# Designing a minibinder for a Streptomyces core-binding (CB) domain-containing protein

Target sequence: MGSDPSLTLALDRVQDAWQSMAARGEFTEQTLDKFGLLLKRFERYMQLRGAVVLGDVTADLTEDFVTARGRSRHGRVTDSAAATMRLRRSVVRTAYRTMRELGLSDADPARDIVLPARAVGGVRPLAEDEVIDLRHRASFVTRPSRHGAAAALALAGGHSGEIGHIRVRDLDVSHRRVWMHGSTKADARWCPLDDWGLNVLTSRAKFVSARQLRRESAPNARLAVSDRHGSDAYLQARACVALGDLLKRIGLGDEEDIKPSSVTAWAAVAEFERTGHIEDAARRLGLRSLDRAAAVIGHTWRTPGPEDGQEALGA

Starting binder: MKKEKIKEKLEDFVEDFGEDLEEVISYFKKGKIFDAIYRLREVQRRYKKRFKKIYKLLEEEEE

Modelled complex:
């Protein structure tokens, strides 16, 4: 009959679930605070427009919320405004994912929202909230998957050209790292793994090893590719397709500035934020040029102009 | 050359579709009905788009 859940009750359930996720380390406290505040704003925004039950929240209303006050008088979007809109979109998408997990709704009113590319142009790194969603979508499958392995390798710093070649023997579980073989554009290197990446890759390694007919072949099994019989170029393309598929699953497939390399770029951003040194970001990606590393993470060496400084301070 | 690439994309299509359906089935077996429905809609959208791309390549090859 009329069993459409209350908007307020559903969002309260989502807030409670997010608090539990933070307690388990799936959200930082900072992320929890930002998401909680924006979700309360989302609720009020919808209530002021007459929403009482979940079915009242339309895609059009959701796009209005996400893009509110995000455009200049010329319709152009600053990097700070674009980041704000992306964060609002991520909060709504994460809330509806949480509702699915709670059995409250199968909707996703923010699914088709495509936001402007950042003003600098080119491929952008994933934001932290986008990485949280990526990890969730990559590891929600009950079986170790090639998609999960590809995501873990890219988030560790592997480029699309490297990921399809990574084998069980390249995973060093005891030192929590994976060997990236390098390419024409990147030096070979060890990339450290966080808890999520290590768990995903260890599970995948066990899965693919168990499928080998001969015990001595297990170390040679590839982690991120399901087809063992393809050429090296084919295997590289399959890893790239796996990352692209995951990006589509988190609603970024139509974004002009998002490519499989956006996942790898996050590893450089995370390393730079941890150490404050662009050299460490370059080392994570095996890049020989600090200027290239800066371009990958969107860091500029120049003194910001007044407009840039104004926006950066407001972020 | 293009004919072999189209055949490869069709083989990938079938393999990827099967894997994606197994994921949907897994959600159903776990009683995660809303996740299953949502994922199934994603699968439908994905393979409709991939079919259109492969079909376009086939039309270009025949012309």
């Amino acid at each position: 009959m009329g069993s459409d859940p209350s908007l307020t009750l559903a969002l309260d359930r989502v807030q409670d679930a997010w608090q539990s996720m933070a307690a388990r380390g799936e959200f930082t406290e900072q992320t929890l605070d930002k998401f909680g505040l924006l979700l309360k704003r989302f609720e009020r925004y919808m209530q002021l427009r007459g929403a009482v039950v979940l079915g009242d929240v339309t895609a059009d209303l959701t796009e209005d919320f996400v893009t509110a006050r995000g455009r200049s008088r010329h319709g152009r979007v600053t990097d700070s405004a674009a980041a704000t809109m992306r964060l609002r979109r991520s909060v709504v998408r994460t809330a509806y994912r949480t509702m699915r997990e709670l059995g409250l709704s199968d909707a996703d009113p923010a699914r088709d929202i495509v936001l402007p590319a950042r003003a600098v142009g080119g491929v952008r790194p994933l934001a932290e909230d986008e990485v949280i969603d990526l990890r969730h979508r990559a590891s929600f499958v009950t079986r170790p998957s090639r998609h999960g392995a590809a995501a873990a390798l890219a988030l560790a710093g592997g480029h699309s050209g490297e990921i399809g070649h990574i084998r069980v023997r390249d995973l060093d579980v005891s030192h929590r790292r994976v060997w990236m073989h390098g390419s024409t554009k990147a030096d070979a290197r060890w990339c450290p793994l966080d808890d999520w990446g290590l768990n995903v890759l260890t599970s995948r390694a066990k899965f693919v090893s168990a499928r080998q007919l001969r015990r001595e072949s297990a170390p040679n099994a590839r982690l991120a590719v399901s087809d063992r019989h393809g050429s090296d170029a084919y295997l590289q393309a399959r890893a790239c397709v796996a990352l692209g598929d995951l990006l589509k699953r988190i609603g970024l497939g139509d974004e002009e500035d998002i490519k499989p390399s956006s996942v790898t770029a996050w590893a450089a951003v995370a390393e730079f934020e941890r150490t404050g040194h662009i050299e460490d970001a370059a080392r994570r990606l095996g890049l020989r040029s600090l200027d290239r590393a800066a371009a990958v993470i969107g860091h500029t060496w120049r003194t910001p102009g007044p407009e840039d400084g104004q926006e950066a301070l407001g972020a | 050359m293009k004919k072999e690439k189209i055949k490869e994309k069709l083989e990938d299509f079938v393999e990827d579709f099967g894997e994606d359906l197994e994921e949907v089935i897994s959600y159903f077996k776990k009683g995660k009905i809303f996740d299953a429905i949502y994922r199934l809609r994603e699968v439908q959208r994905r393979y409709k788009k991939r079919f259109k791309k492969i079909y376009k390549l086939l039309e270009e090859e025949e012309e």

All structures and effects here come from computer prediction, with nothing measured in a laboratory.

## Asp16 to Asn, Glu23 to Arg, Asp35 to Glu

In the binder's first helix, Asp16 forms salt bridges with target Arg146 and Arg238, and Glu23 with Arg249. Second-helix Asp35 touches target Arg100. What do these mutations do?

Prediction: Computed binding goes down, so the starting design remains the template. The binder cannot be placed reliably, perhaps because it loses negative charge facing arginines.

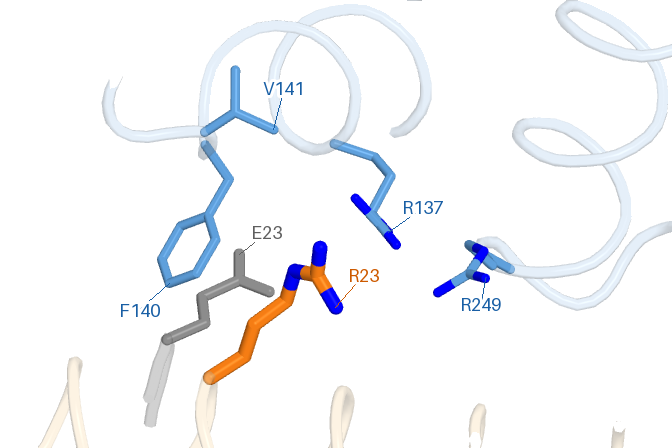
Glu23 to Arg near target Arg137 and Arg249, with the old side chain gray, the new orange and target residues blue. Here and below, any dashes link polar atoms that lie close in one sampled model; only those that persist from model to model count as bonds in the text.

## Asp16 to Met, Ile37 to Leu

Asp16 pairs with target arginines, while Ile37, in the binder's second helix, grazes target Asp106. How does this variant fare?

Prediction: The modelled interface deteriorates, and the template stays. Placement is again uncertain, plausibly because methionine cannot form Asp16's salt bridges.

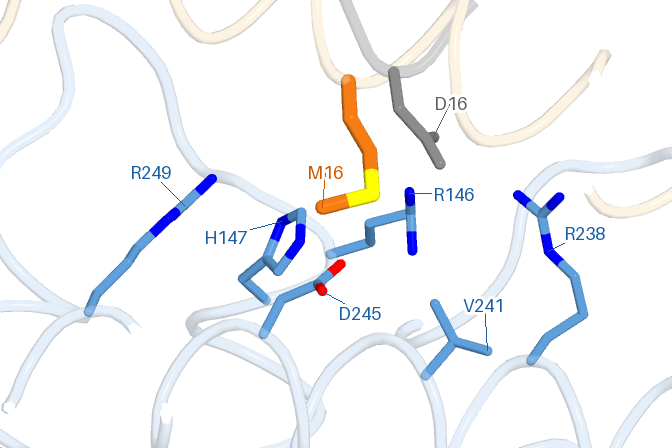
Asp16 to Met near target Arg146 and Arg238.

## Asp12 to Ala, Ser26 to Asp, Asp35 to Val

In the binder's first helix, Asp12 bonds with target Tyr234 and Arg238, and Ser26 with Thr142. Asp35 touches target Arg100. What follows from replacing them?

Prediction: The variant is predicted to improve binding and becomes the template. Ala12 gives up the old bonds, but Asp26 adds a salt bridge to target Arg143, and Val35 touches both Arg100 and Glu101. Either gain may contribute.

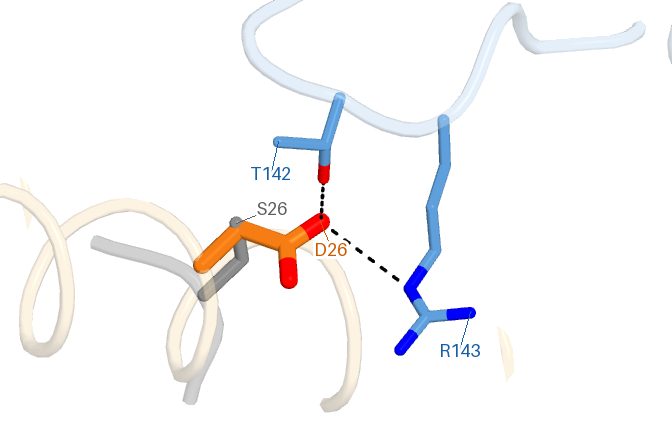
Ser26 to Asp beside target Thr142 and Arg143.

## Glu22 to Gln, Val43 to Ala, Arg46 to Leu

First-helix Glu22 pairs with target Arg143. In the binder's second helix, Val43 has no lasting target contact, while Arg46 pairs with target Asp245 but sits near Lys248 and Arg249. Which way does the interface move?

Prediction: Computed binding goes up, and all three mutations enter the template. Gln22 and Leu46 still touch their partners without salt bridges, and Ala43 makes no steady contact. Relief of charge repulsion at position 46 is a possible reason.

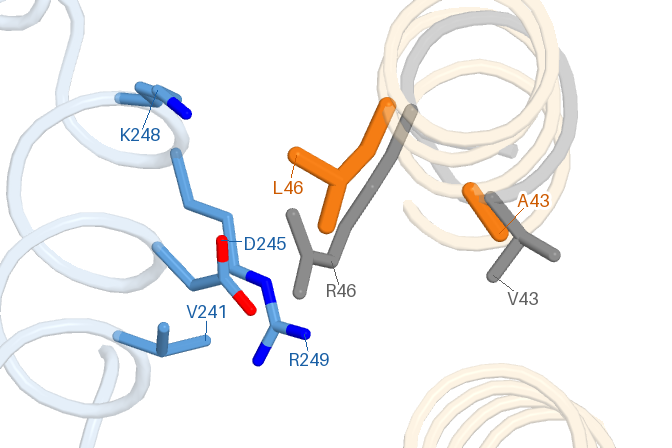
Arg46 to Leu and Val43 to Ala, with target Asp245, Lys248 and Arg249.

## Glu8 to Ser, Phe34 to Met

The binder's first-helix Glu8 rests against target Tyr234, and second-helix Phe34 covers Arg100 and the Gly103–Asp106 loop. Do these side chains matter?

Prediction: The modelled interface holds about steady, and the template is kept. Ser8 only brushes Tyr234, while Met34 covers most of the same patch, suggesting that a ring is unnecessary.

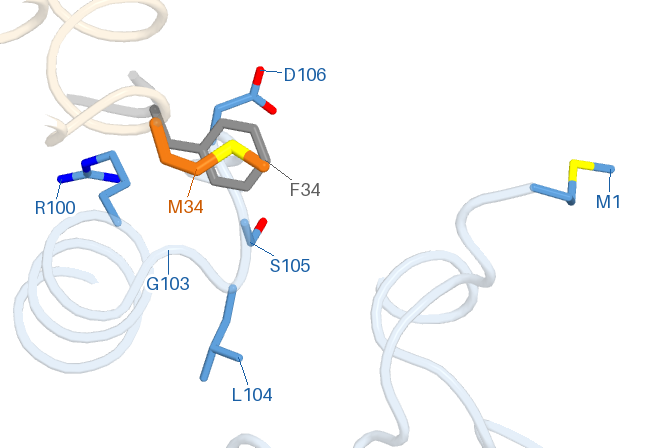
Phe34 to Met beside target Arg100 and Gly103–Asp106.

## Phe34 to Thr, Arg41 to Asn, Glu42 to Trp

Along the binder's second helix, Phe34 covers the target loop, Arg41 pairs with its Asp106, and Glu42 pairs with target Arg137. What happens when all three change?

Prediction: These mutations are predicted to impair binding severely and are dropped. Thr34 keeps most contacts, but Asn41 loses Asp106, and Trp42 lies against target Lys248 and Arg249. Lost salt bridges and added bulk are plausible causes.

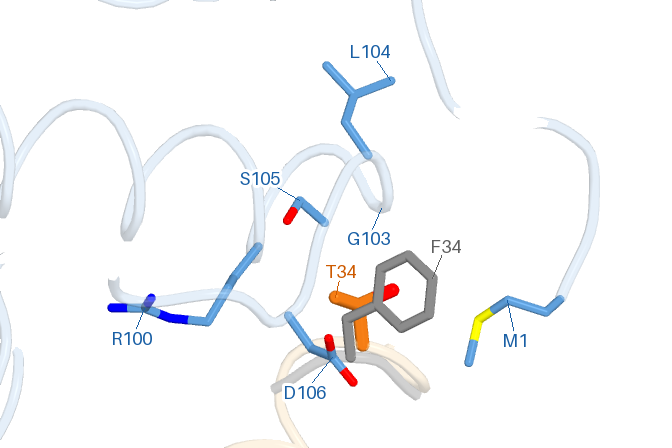
Phe34 to Thr beside target Arg100 and Gly103–Asp106.

## Glu15 to Phe, Arg41 to Thr

The binder's first-helix Glu15 bonds with target Ser226, Arg228 and Arg238, and Arg41 with Asp106. What is the effect of uncharged replacements?

Prediction: Computed binding falls, leaving the template unchanged. Neither new residue holds a steady target contact, so the missing polar bonds may be responsible.

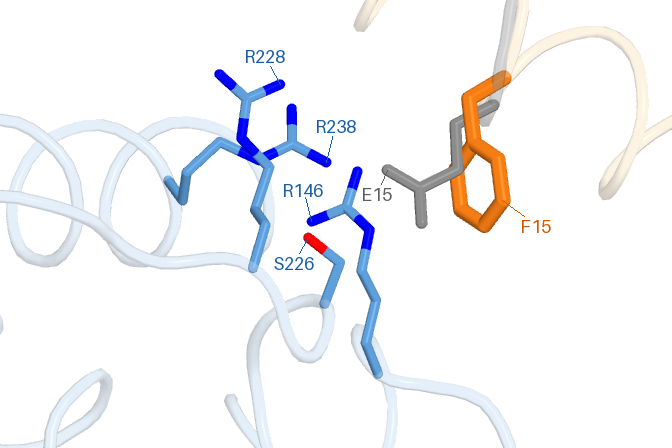
Glu15 to Phe near target Ser226, Arg228 and Arg238.

## Phe34 to Ile, Leu46 to Phe

Binder Phe34 lies over the target loop, and Leu46 touches target Asp245. What does moving the aromatic ring do?

Prediction: Computed binding is essentially unchanged, and neither mutation is adopted here. Ile34 retains target Arg100, Gly103 and Asp106, while Phe46 also reaches Lys248 and Arg249. Both sites seem to tolerate different hydrophobic shapes.

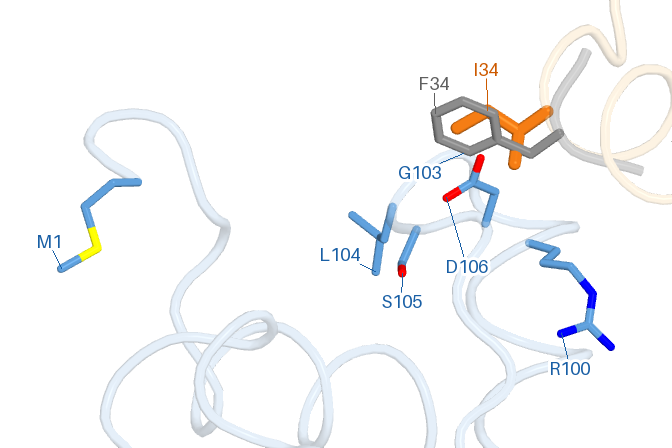
Phe34 to Ile beside target Arg100 and Gly103–Asp106.

## Asp16 to Phe, Ile37 to Asn, Tyr38 to Lys

Binder Asp16 pairs with target Arg146 and Arg238, and Ile37 grazes Asp106. Second-helix Tyr38 touches target Arg100 and hydrogen-bonds to Asp108. How does the complex respond?

Prediction: The modelled interface deteriorates sharply, and the variant is discarded. No dependable arrangement emerges, as with the earlier Asp16 replacements, though losing Tyr38 may also matter.

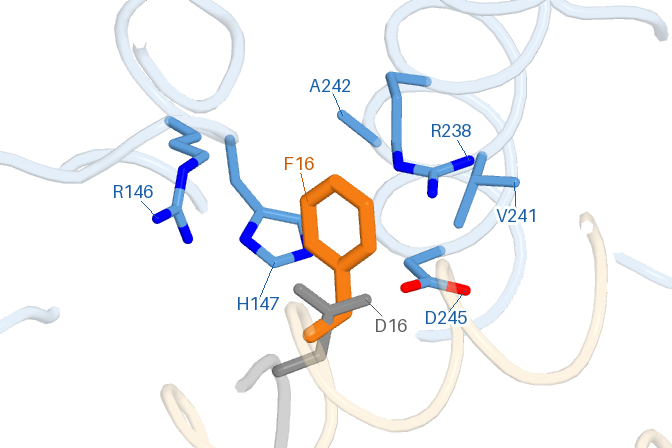
Asp16 to Phe near target Arg146 and Arg238.

## Glu19 to Tyr, Asp20 to Tyr, Tyr38 to Trp

The binder's first-helix Glu19 and Asp20 pair with target Arg146 and Arg249, respectively, and Tyr38 bonds to Asp108. What do larger aromatics bring?

Prediction: The variant is predicted to impair binding, so the template stands. Trp38 keeps the hydrogen bond, Tyr20 touches target Arg249, and Tyr19 finds new partners, including Phe140 and Arg204. Bulky rings may fit poorly along this arginine-rich surface.

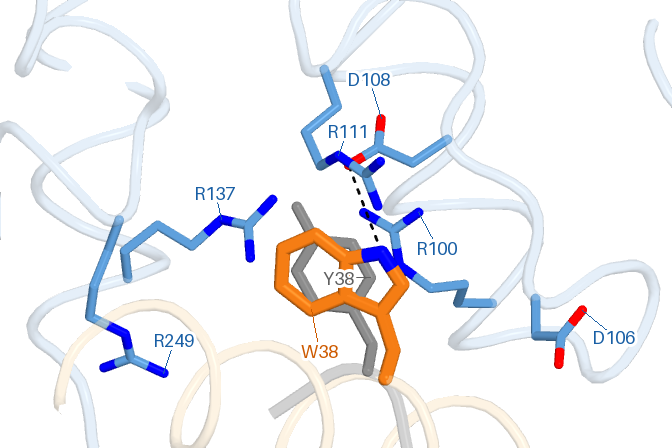
Tyr38 to Trp near target Arg100, Asp108 and Arg137.

## Glu23 to Tyr, Lys32 to Tyr, Glu42 to Tyr

Binder Glu23 and Glu42 both pair with target Arg137. Lys32, between the binder's helices, hydrogen-bonds to the backbone of target Glu101. How do tyrosines compare?

Prediction: Computed binding drops steeply, and none is kept. Tyr23 touches target Arg143, Tyr32 meets Glu101 and Phe140, and Tyr42 meets Lys248 and Arg249. Depriving Arg137 of these acidic partners is a likely cost.

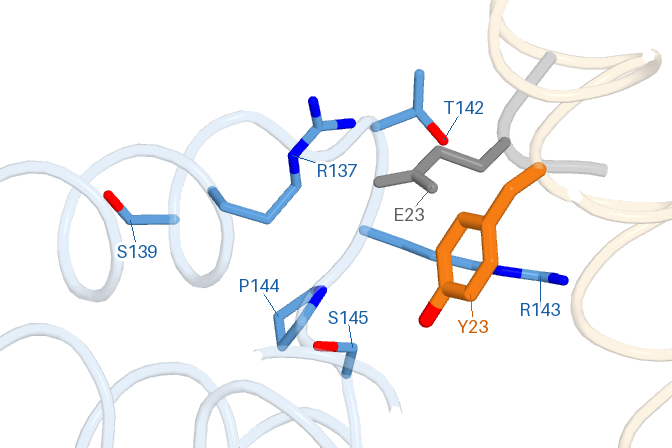
Glu23 to Tyr near target Arg137 and Arg143.

## Glu15 to Gln, Arg41 to Lys, Glu42 to Leu

Binder Glu15 bonds with target Ser226, Arg228 and Arg238, Arg41 with Asp106, and Glu42 with Arg137. What changes with these substitutes?

Prediction: The modelled interface fares about the same, and the template stays. Gln15 loses its contacts, Lys41 preserves the salt bridge, and Leu42 touches target Arg111 and Arg249. Both acids appear dispensable, so the earlier setbacks may owe more to aromatic bulk or lost charge at positions 41 and 23.

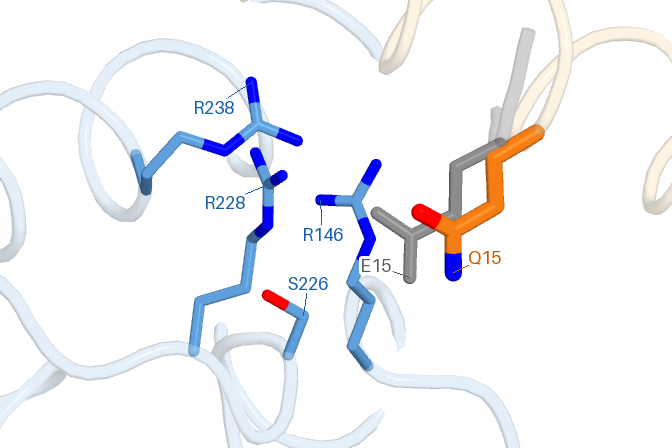
Glu15 to Gln near target Ser226, Arg228 and Arg238.

## Glu19 to Asp, Asp26 to Thr, Leu46 to Phe

Binder Glu19 pairs with target Arg146 and Asp26 with Arg143, while Leu46 touches Asp245. Does this combination shift the balance?

Prediction: Computed binding hardly moves, so the template is retained. The shorter Asp19 loses Arg146, Thr26 hydrogen-bonds to target Thr142, and Phe46 extends to Lys248 and Arg249. New contacts may offset the lost salt bridges.

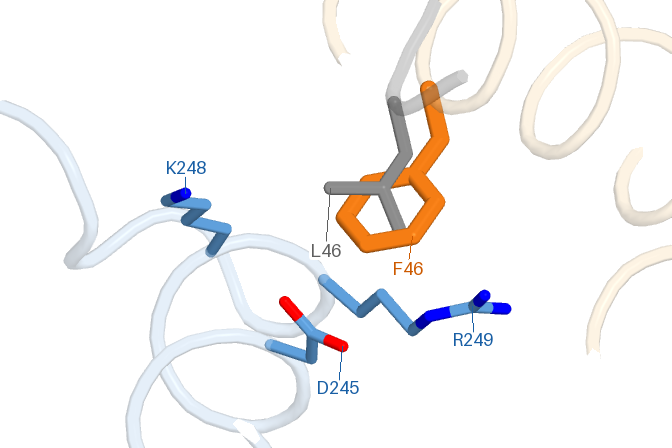
Leu46 to Phe beside target Asp245, Lys248 and Arg249.

## Asp20 to Ala, Phe34 to Ile

Binder Asp20 pairs with target Arg249, and Phe34 covers Arg100 and the adjoining loop. What do smaller side chains do?

Prediction: The modelled interface improves, making this the template. Ala20 has no steady target contact, and Ile34 touches target Arg100, Gly103 and Asp106. Binder Leu46 and Tyr47 now engage Arg249, possibly freed by Ala20, although neither mutation is tested alone.

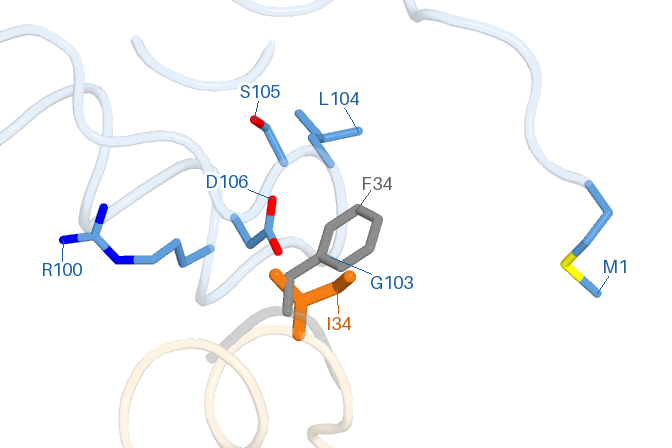
Phe34 to Ile against target Arg100, Gly103 and Asp106.

## Val35 to Leu, Phe51 to Tyr

In the binder's second helix, Val35 touches target Arg100 and Glu101, while Phe51 has no lasting target contact. What comes of enlarging both?

Prediction: This pair is predicted to impair binding and is left out. Leu35 keeps the same partners and Tyr51 gains none, so their contacts do not explain the decline. Elsewhere, binder Glu23 loses its salt bridge to target Arg137.

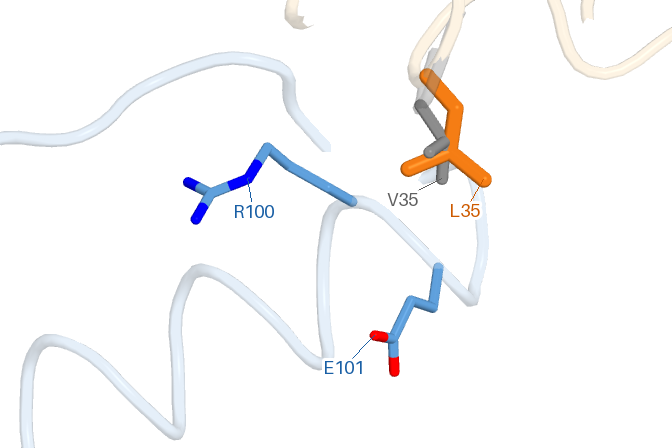
Val35 to Leu beside target Arg100 and Glu101.

## What the predictions favor

The best design carries Ala12, Ala20, Gln22, Asp26, Ile34, Val35, Ala43 and Leu46, and its computed binding is far better than the starting binder's.

Final binder: MKKEKIKEKLEAFVEDFGEALQEVIDYFKKGKIIVAIYRLREAQRLYKKRFKKIYKLLEEEEE

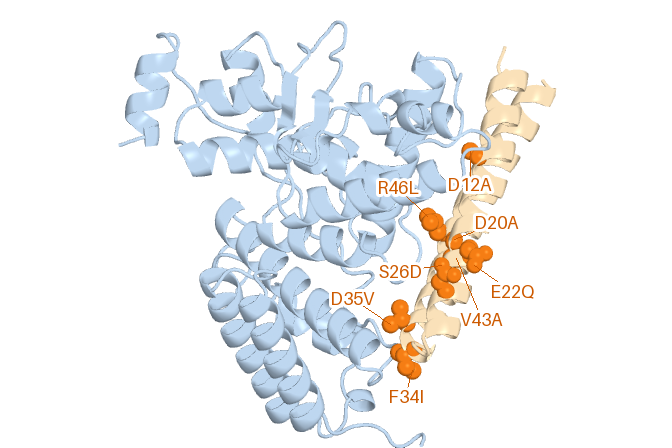
The final complex, with the target pale blue, the binder pale orange and mutated side chains as orange spheres.

Since mutations always come in groups, preferences at single positions are inferences. On the binder's first helix, the predictions favor acids at 16, facing target Arg146 and Arg238, and at 23, facing Arg137. Position 20 does well with a small side chain.

On the second helix, they favor hydrophobic residues at 34 and 35 by target Arg100, tyrosine at 38 for Asp108, and a positive charge at 41 for Asp106. Leucine suits position 46, beside target Asp245, Lys248 and Arg249, with binder Tyr47 hydrogen-bonding to Arg249.

Avoid removing the charges at binder positions 16, 23 and 41, or placing aromatics at 15, 19, 20 and 42. Every variant that does so is predicted to impair binding.